Substitutions in a minibinder against a Rhodanobacteraceae START domain-containing protein

The target was a START domain-containing protein from Rhodanobacteraceae.

Target sequence: MSKPGIRTAPVLLSALLLAAATLSAHATDYQLADGRVRFSAPDAWPQIMMQTSGNPQFMAFQVPDPAPVSQRVLARVTVTVVKMLNGPAFQQWVNQRVQHSHQLPGYESVAQPGSSSNVVRYTALESGVRMSYSERYFLKGLEGVQLRCLRPNRGEVDAAWVASFDKGCDAIAASLQQGG

Starting binder: MEIQKIKIIAKPERPKEITRKLEEKLKEKFPNEDLEIKIEVEPGKDPDFYDVDLYINQPVEDIPDILFGVI

Backbone model:
Amino acid sequence: MSKPGIRTAPVLLSALLLAAATLSAHATDYQLADGRVRFSAPDAWPQIMMQTSGNPQFMAFQVPDPAPVSQRVLARVTVTVVKMLNGPAFQQWVNQRVQHSHQLPGYESVAQPGSSSNVVRYTALESGVRMSYSERYFLKGLEGVQLRCLRPNRGEVDAAWVASFDKGCDAIAASLQQGG
Amino acid sequence: MEIQKIKIIAKPERPKEITRKLEEKLKEKFPNEDLEIKIEVEPGKDPDFYDVDLYINQPVEDIPDILFGVI
Repeated sequence: MSKPGIRTAPVLLSALLLAAATLSAHATDYQLADGRVRFSAPDAWPQIMMQTSGNPQFMAFQVPDPAPVSQRVLARVTVTVVKMLNGPAFQQWVNQRVQHSHQLPGYESVAQPGSSSNVVRYTALESGVRMSYSERYFLKGLEGVQLRCLRPNRGEVDAAWVASFDKGCDAIAASLQQGG
Repeated sequence: MEIQKIKIIAKPERPKEITRKLEEKLKEKFPNEDLEIKIEVEPGKDPDFYDVDLYINQPVEDIPDILFGVI
């Protein structure tokens, strides 16, 4: 009567298998610029507009929004890739895109405490709805990459949906750094 | 400028108006007489959706934001 050691090993294996299965089911891999830029996006965010040849290239994804505001505006994420001559050309491109956003109706910059210098946040009006913009810029070799996440501002949609949107946007950004 | 091809998967409220709305918006944003547009629309696999091929001789970087208000 000496079998006290059966108590924990099978449970740990089962928990590990369940966690792995749930993580593998949620995202699709994408490529732009002939595979020089790679990223993953949630399966629940269907691709709705794309150009995957030439320069620039892009893919745009719809983010489903159950709130009534979805009748007026489309929550969305766009990944854009532009071939760059060099680092200074990349910085000029980023500056031009940021300056272009100032032309949006109702543009208001958002303070960015403690974040990367390549993250730009602002709000603006689209079809009378205040939208929240998050733009991140990456240089992958000579490919300038913009990740642009656009959703209704807080107050137009509930906080849980906002957190889910922002988490999905962060996951795409993280996959870009690893896919480069 | 060379012709660029953009693929769009649309769920329009009024499907017969897709081509007209897209052309009107693009002509508003690119008023130059050198603008060339061709739009091909077919029913998608899901009956609520339409596959749209847009051919245009303009830079494509701003096209998504121009068109999201009309698709």

All structures described here, and all gains, losses and neutral effects, were computed rather than measured.

1. The starting binder served as the first template. I8E placed an acid in its first strand, where isoleucine had rested against target M49. The result was a large predicted loss. E8 still reached M49, but the binder shifted and its I6 left target F58. A charge was probably costly beside the nonpolar methionine.

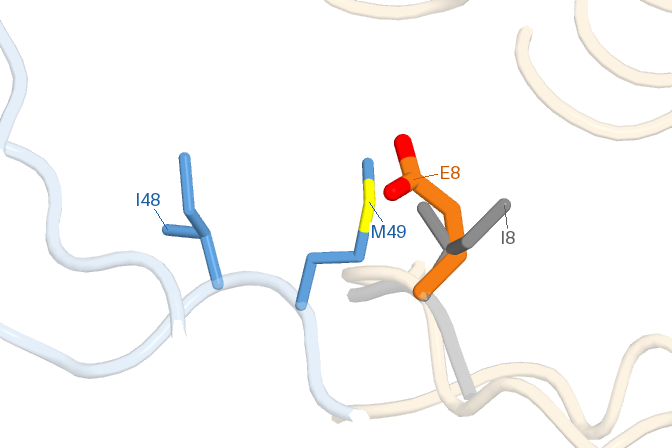
I8E beside target I48 and M49, with the old side chain gray, the new one orange and target residues blue. Throughout, dashed lines are the polar contacts of just the one model drawn; the discussion ignores those that don't recur across predictions.

2. I9P and V60L came together. Binder I9 had shared a backbone hydrogen bond with target I48, while V60, in the second helix, had touched target Q51, P56 and F58. This variant was expected to be a stronger binder and became the template. Proline, which lacks an amide hydrogen, gave up the bond but lay against I48, and L60 kept only P56. Binder F49 newly met target I48 and M50, which may have compensated, though neither substitution could be credited alone.

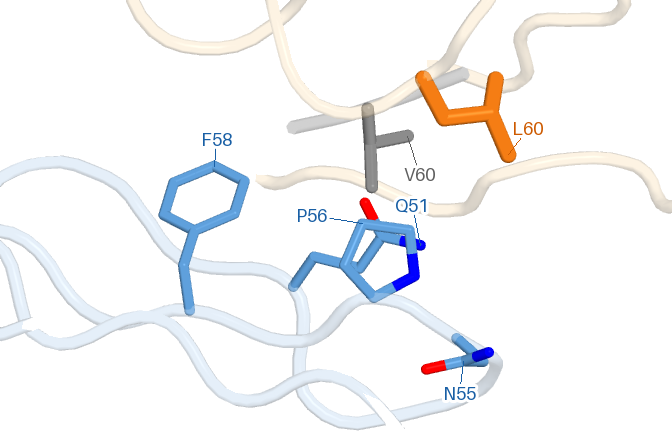
V60L with target Q51, N55, P56 and F58.

3. L60P and L67F replaced helix leucines that had contacted target P56 and M49, respectively. By the model, binding became far less likely. F67 stayed on M49, but P60 had no steady partner, and binder D62 lost its salt bridge to target R97. Proline may have disturbed the helix, although the bulkier ring could also have contributed.

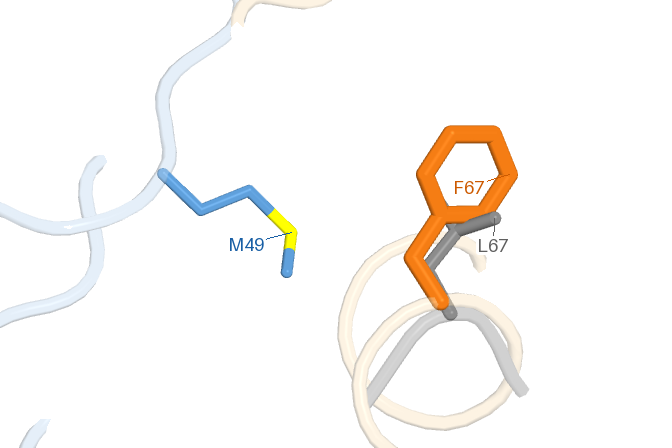
L67F beside target M49.

4. K7M was paired with D65E. Binder K7 had lain against target M50 and bonded to its backbone, and D65 had formed a salt bridge with target R148. A predicted loss followed. M7 preserved both M50 contacts, whereas E65 paired with target R76 and approached target E126. Repulsion between the two acids was one plausible cause.

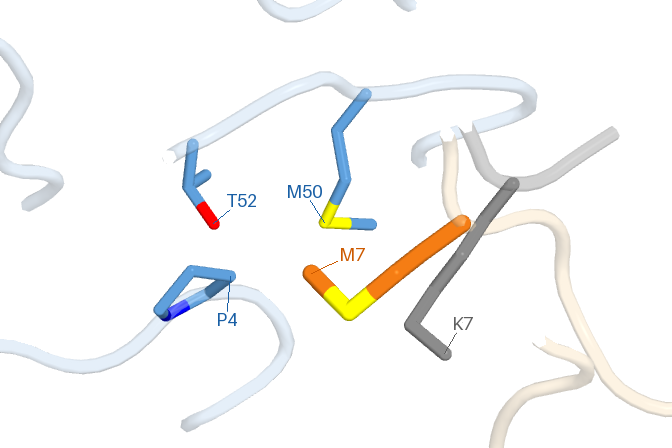
K7M with target P4, M50 and T52.

5. F49L removed a binder loop ring that had leaned on target I48 and M50. The variant was expected to be a weaker binder. Leucine made no lasting target contact, suggesting that it was too small to reach this nonpolar patch.

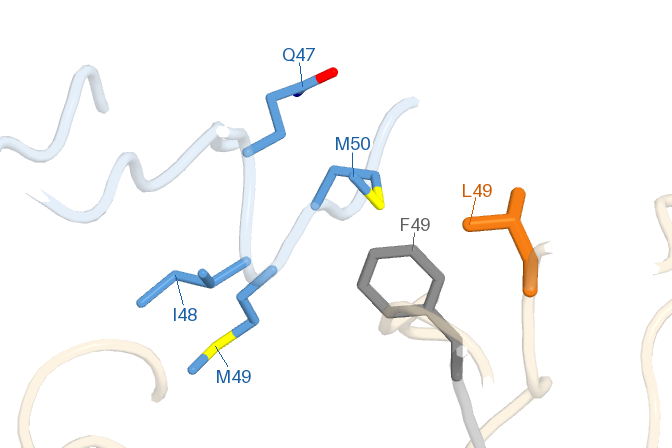
Binder F49L near target Q47, I48, M49 and M50.

6. Q4H changed a first-strand glutamine that had hydrogen-bonded to target Q51. It brought a predicted gain and was carried forward. Histidine kept a hydrogen bond and also packed against Q51, so its polar ring probably offered a fuller fit. Elsewhere, binder I63 and P64 picked up target F58 and T78, respectively.

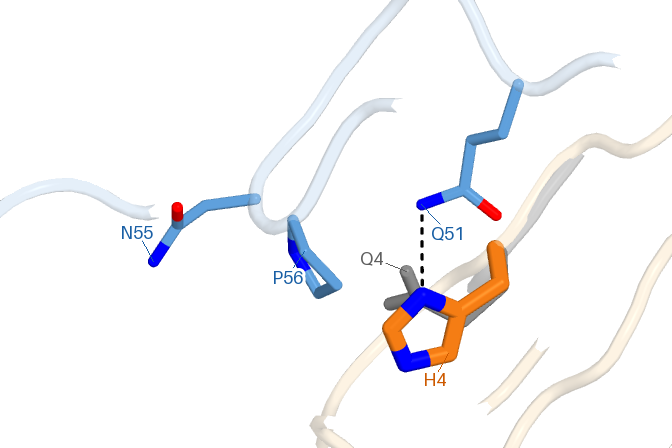
Q4H with target Q51, N55 and P56.

7. F68R replaced a helix ring that had nestled among target I48, M49, A60 and R76. The model made this variant much less likely to bind. R68 formed a salt bridge with target E126, but sat near the positive R76 and abandoned the ring's contacts. The new ion pair apparently could not repay those costs.

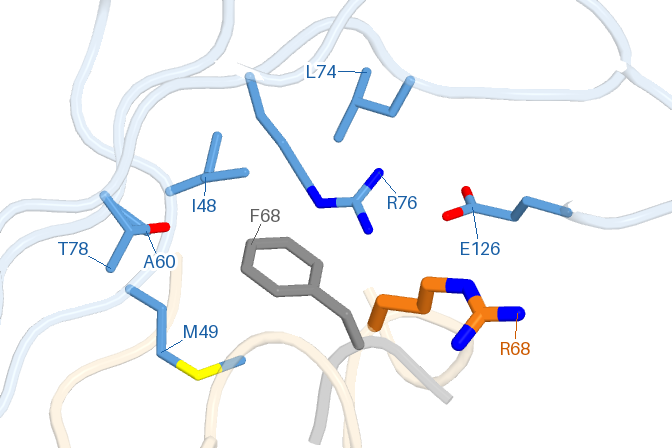
F68R among target I48, M49, A60, R76 and E126.

8. This variant combined P9I, D53I, L60V and P64M. In the template, P9 had touched target I48, L60 had grazed target P56, P64 had met target F58 and T78, and D53 had no steady target partner. The combination was more likely to bind, by the model, and became the template. The restored I9 regained its backbone bond to I48 and contacted target Q47, I48 and M50. V60 covered P56 and F58, M64 lay on F58, and I53 remained off the interface, which binder F49 now left. Better strand pairing and nonpolar packing may explain the gain, but no substitution was isolated.

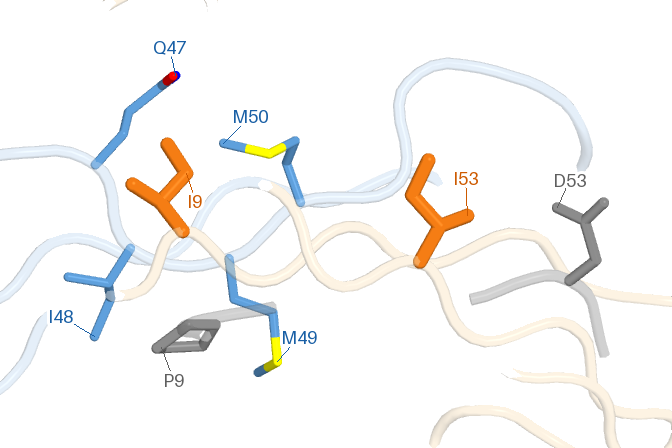
P9I and D53I, shown with target Q47, I48, M49 and M50.

9. E2R, K7D, A10I and V70L were made together. Binder E2 had brushed target G54 and N55, K7 had paired with target M50, and A10 and V70 had no stable target contacts. The predicted loss was large. In a shifted pose, I10 reached target M49 and D7 made a backbone hydrogen bond to target Q51, but the backbone pairing with target I48 and M50 disappeared. Losing that pairing probably outweighed the added contacts.

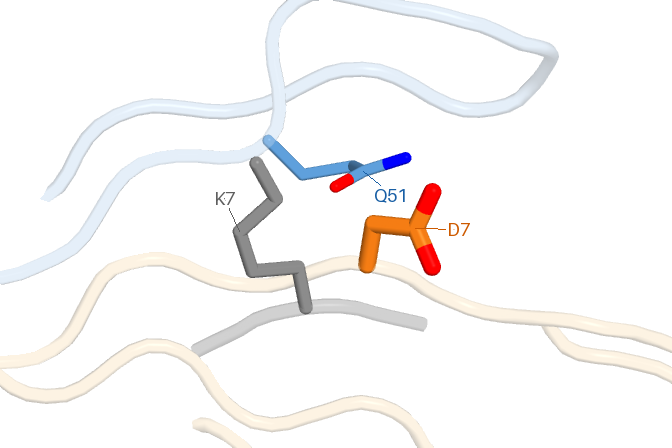
K7D near target Q51, with the old binder laid onto the new pose.

10. The next variant carried E2K, I6E, E61R and L67I. Binder E2 had skimmed target G54 and N55, I6 had covered target M49, Q51 and F58, E61 had paired with target R97, and L67 had touched M49. It was expected to be a much weaker binder. The pose moved, leaving E6 with only a hydrogen bond to Q51 and R61 against target P56, while I67 kept M49. Charge at a nonpolar site and the broken E61 salt bridge were both plausible causes.

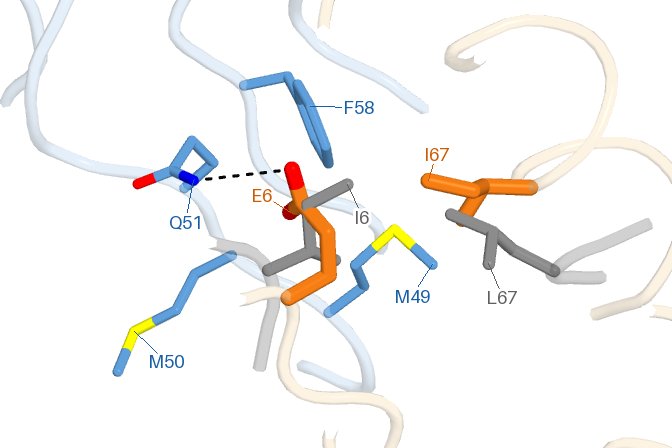
I6E and L67I with target M49, M50, Q51 and F58.

11. V60I added one carbon to a side chain seated on target P56 and F58. Predicted binding was essentially unchanged, and the template kept valine. I60 additionally reached target Q51 while binder I6 lost it, perhaps an even trade.

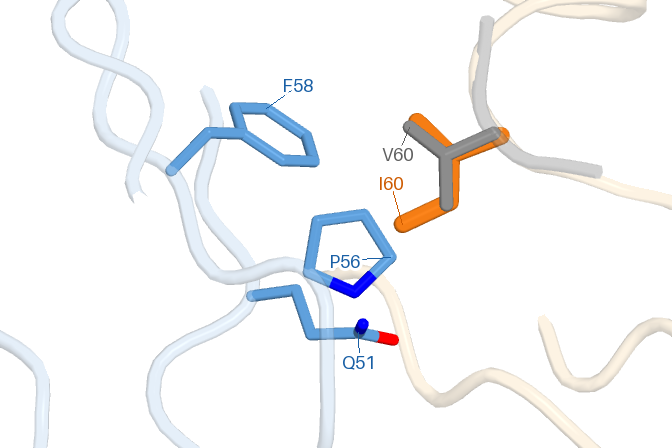
V60I with target Q51, P56 and F58.

12. I8W put a large aromatic in place of the isoleucine on target M49. Binding was far less likely, by the model. W8 still touched M49, but binder K5 lost its backbone bond to target Q51, and I9 no longer packed against target I48 and M50. The bulk seemingly loosened the neighbouring strand contacts.

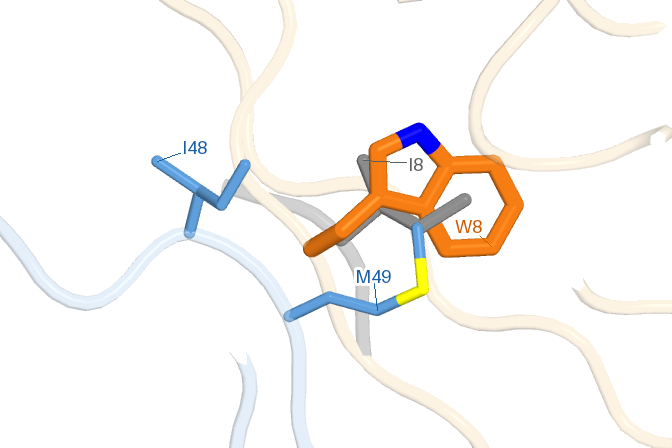
I8W beside target I48 and M49.

13. K7F, I8F, F68L and I71M altered both the strand and the binder's far end. K7 had contacted target M50, and I8 target M49; F68 had met target M49, A60 and R76, and I71 target I48 and M49. Together they produced a large predicted loss. The binder shifted: F7 kept only the backbone bond, F8 stayed on M49, L68 lost A60 and M71 lost M49. All four new residues were nonpolar, so poor shape was a likely cause.

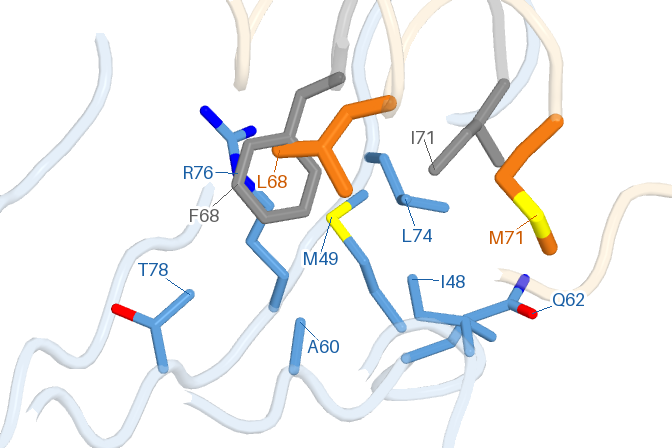
F68L and I71M among target I48, M49, A60 and R76.

14. I8Q and I9Q introduced polar amides where binder I8 had touched target M49 and I9 had lain along target Q47, I48 and M50. The variant was expected to be a far weaker binder. Its placement was too uncertain for contacts to explain the result, though reduced hydrophobic burial was a reasonable guess.

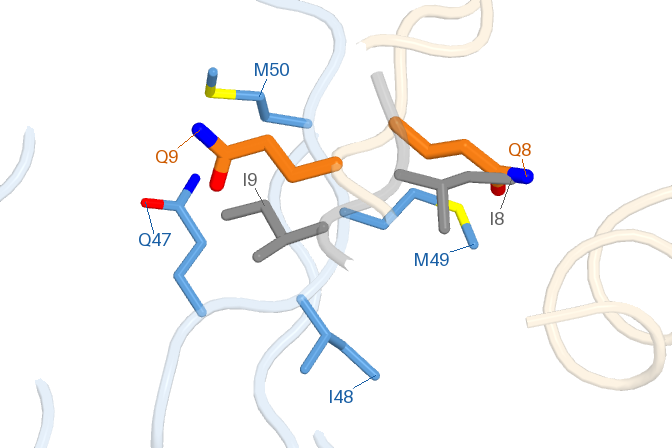
I8Q and I9Q with target Q47, I48, M49 and M50.

15. I8K swapped the isoleucine against target M49 for a positive side chain. The model rated it much less likely to bind and gave no reliable bound arrangement. Since glutamate and tryptophan had also fared badly here, the position appeared to need both nonpolar character and moderate size.

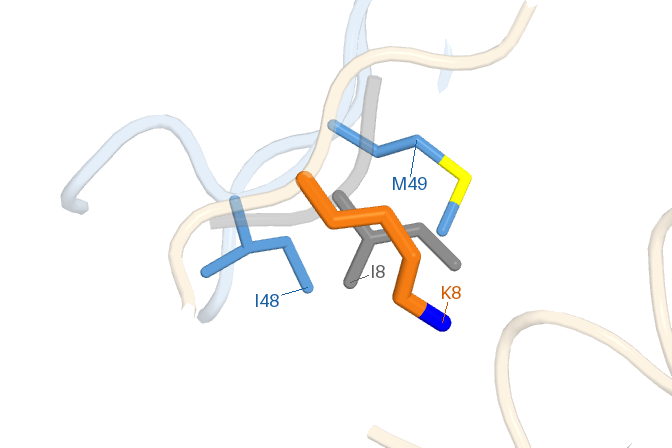
I8K beside target I48 and M49.

The best design was variant 8, which differed from the start by Q4H, D53I and P64M. It was expected to be a much stronger binder than the start, and its interface was modelled with confidence.

Final binder: MEIHKIKIIAKPERPKEITRKLEEKLKEKFPNEDLEIKIEVEPGKDPDFYDVILYINQPVEDIMDILFGVI

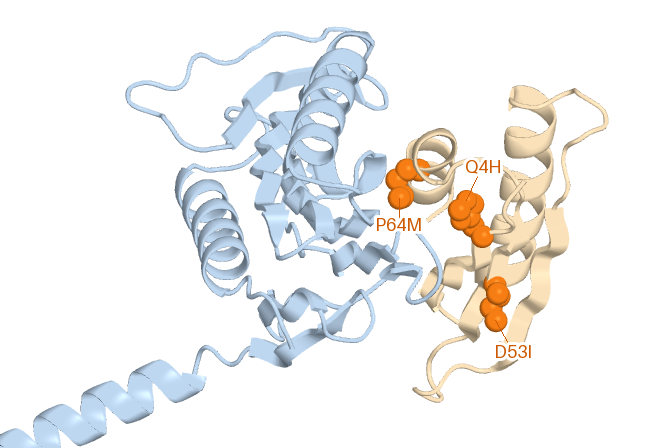
The final complex, with the target pale blue, the binder pale orange and side chains differing from the start as orange spheres.

The predictions favored a binder strand paired through positions 7 and 9 with the backbone of target M50 and I48. Along it, they preferred histidine at 4 against target Q51, and isoleucine at 6 and especially 8 against target M49. From the helix, they favored valine or isoleucine at 60 over target P56 and F58, and phenylalanine at 68 between target M49, A60 and R76. Binder M64, L67 and I71 completed the nonpolar face and E61 paired with target R97, though none was tested alone. The predictions argued against charge or great bulk at 8, arginine at 68, and combinations that pulled the strand from its pairing.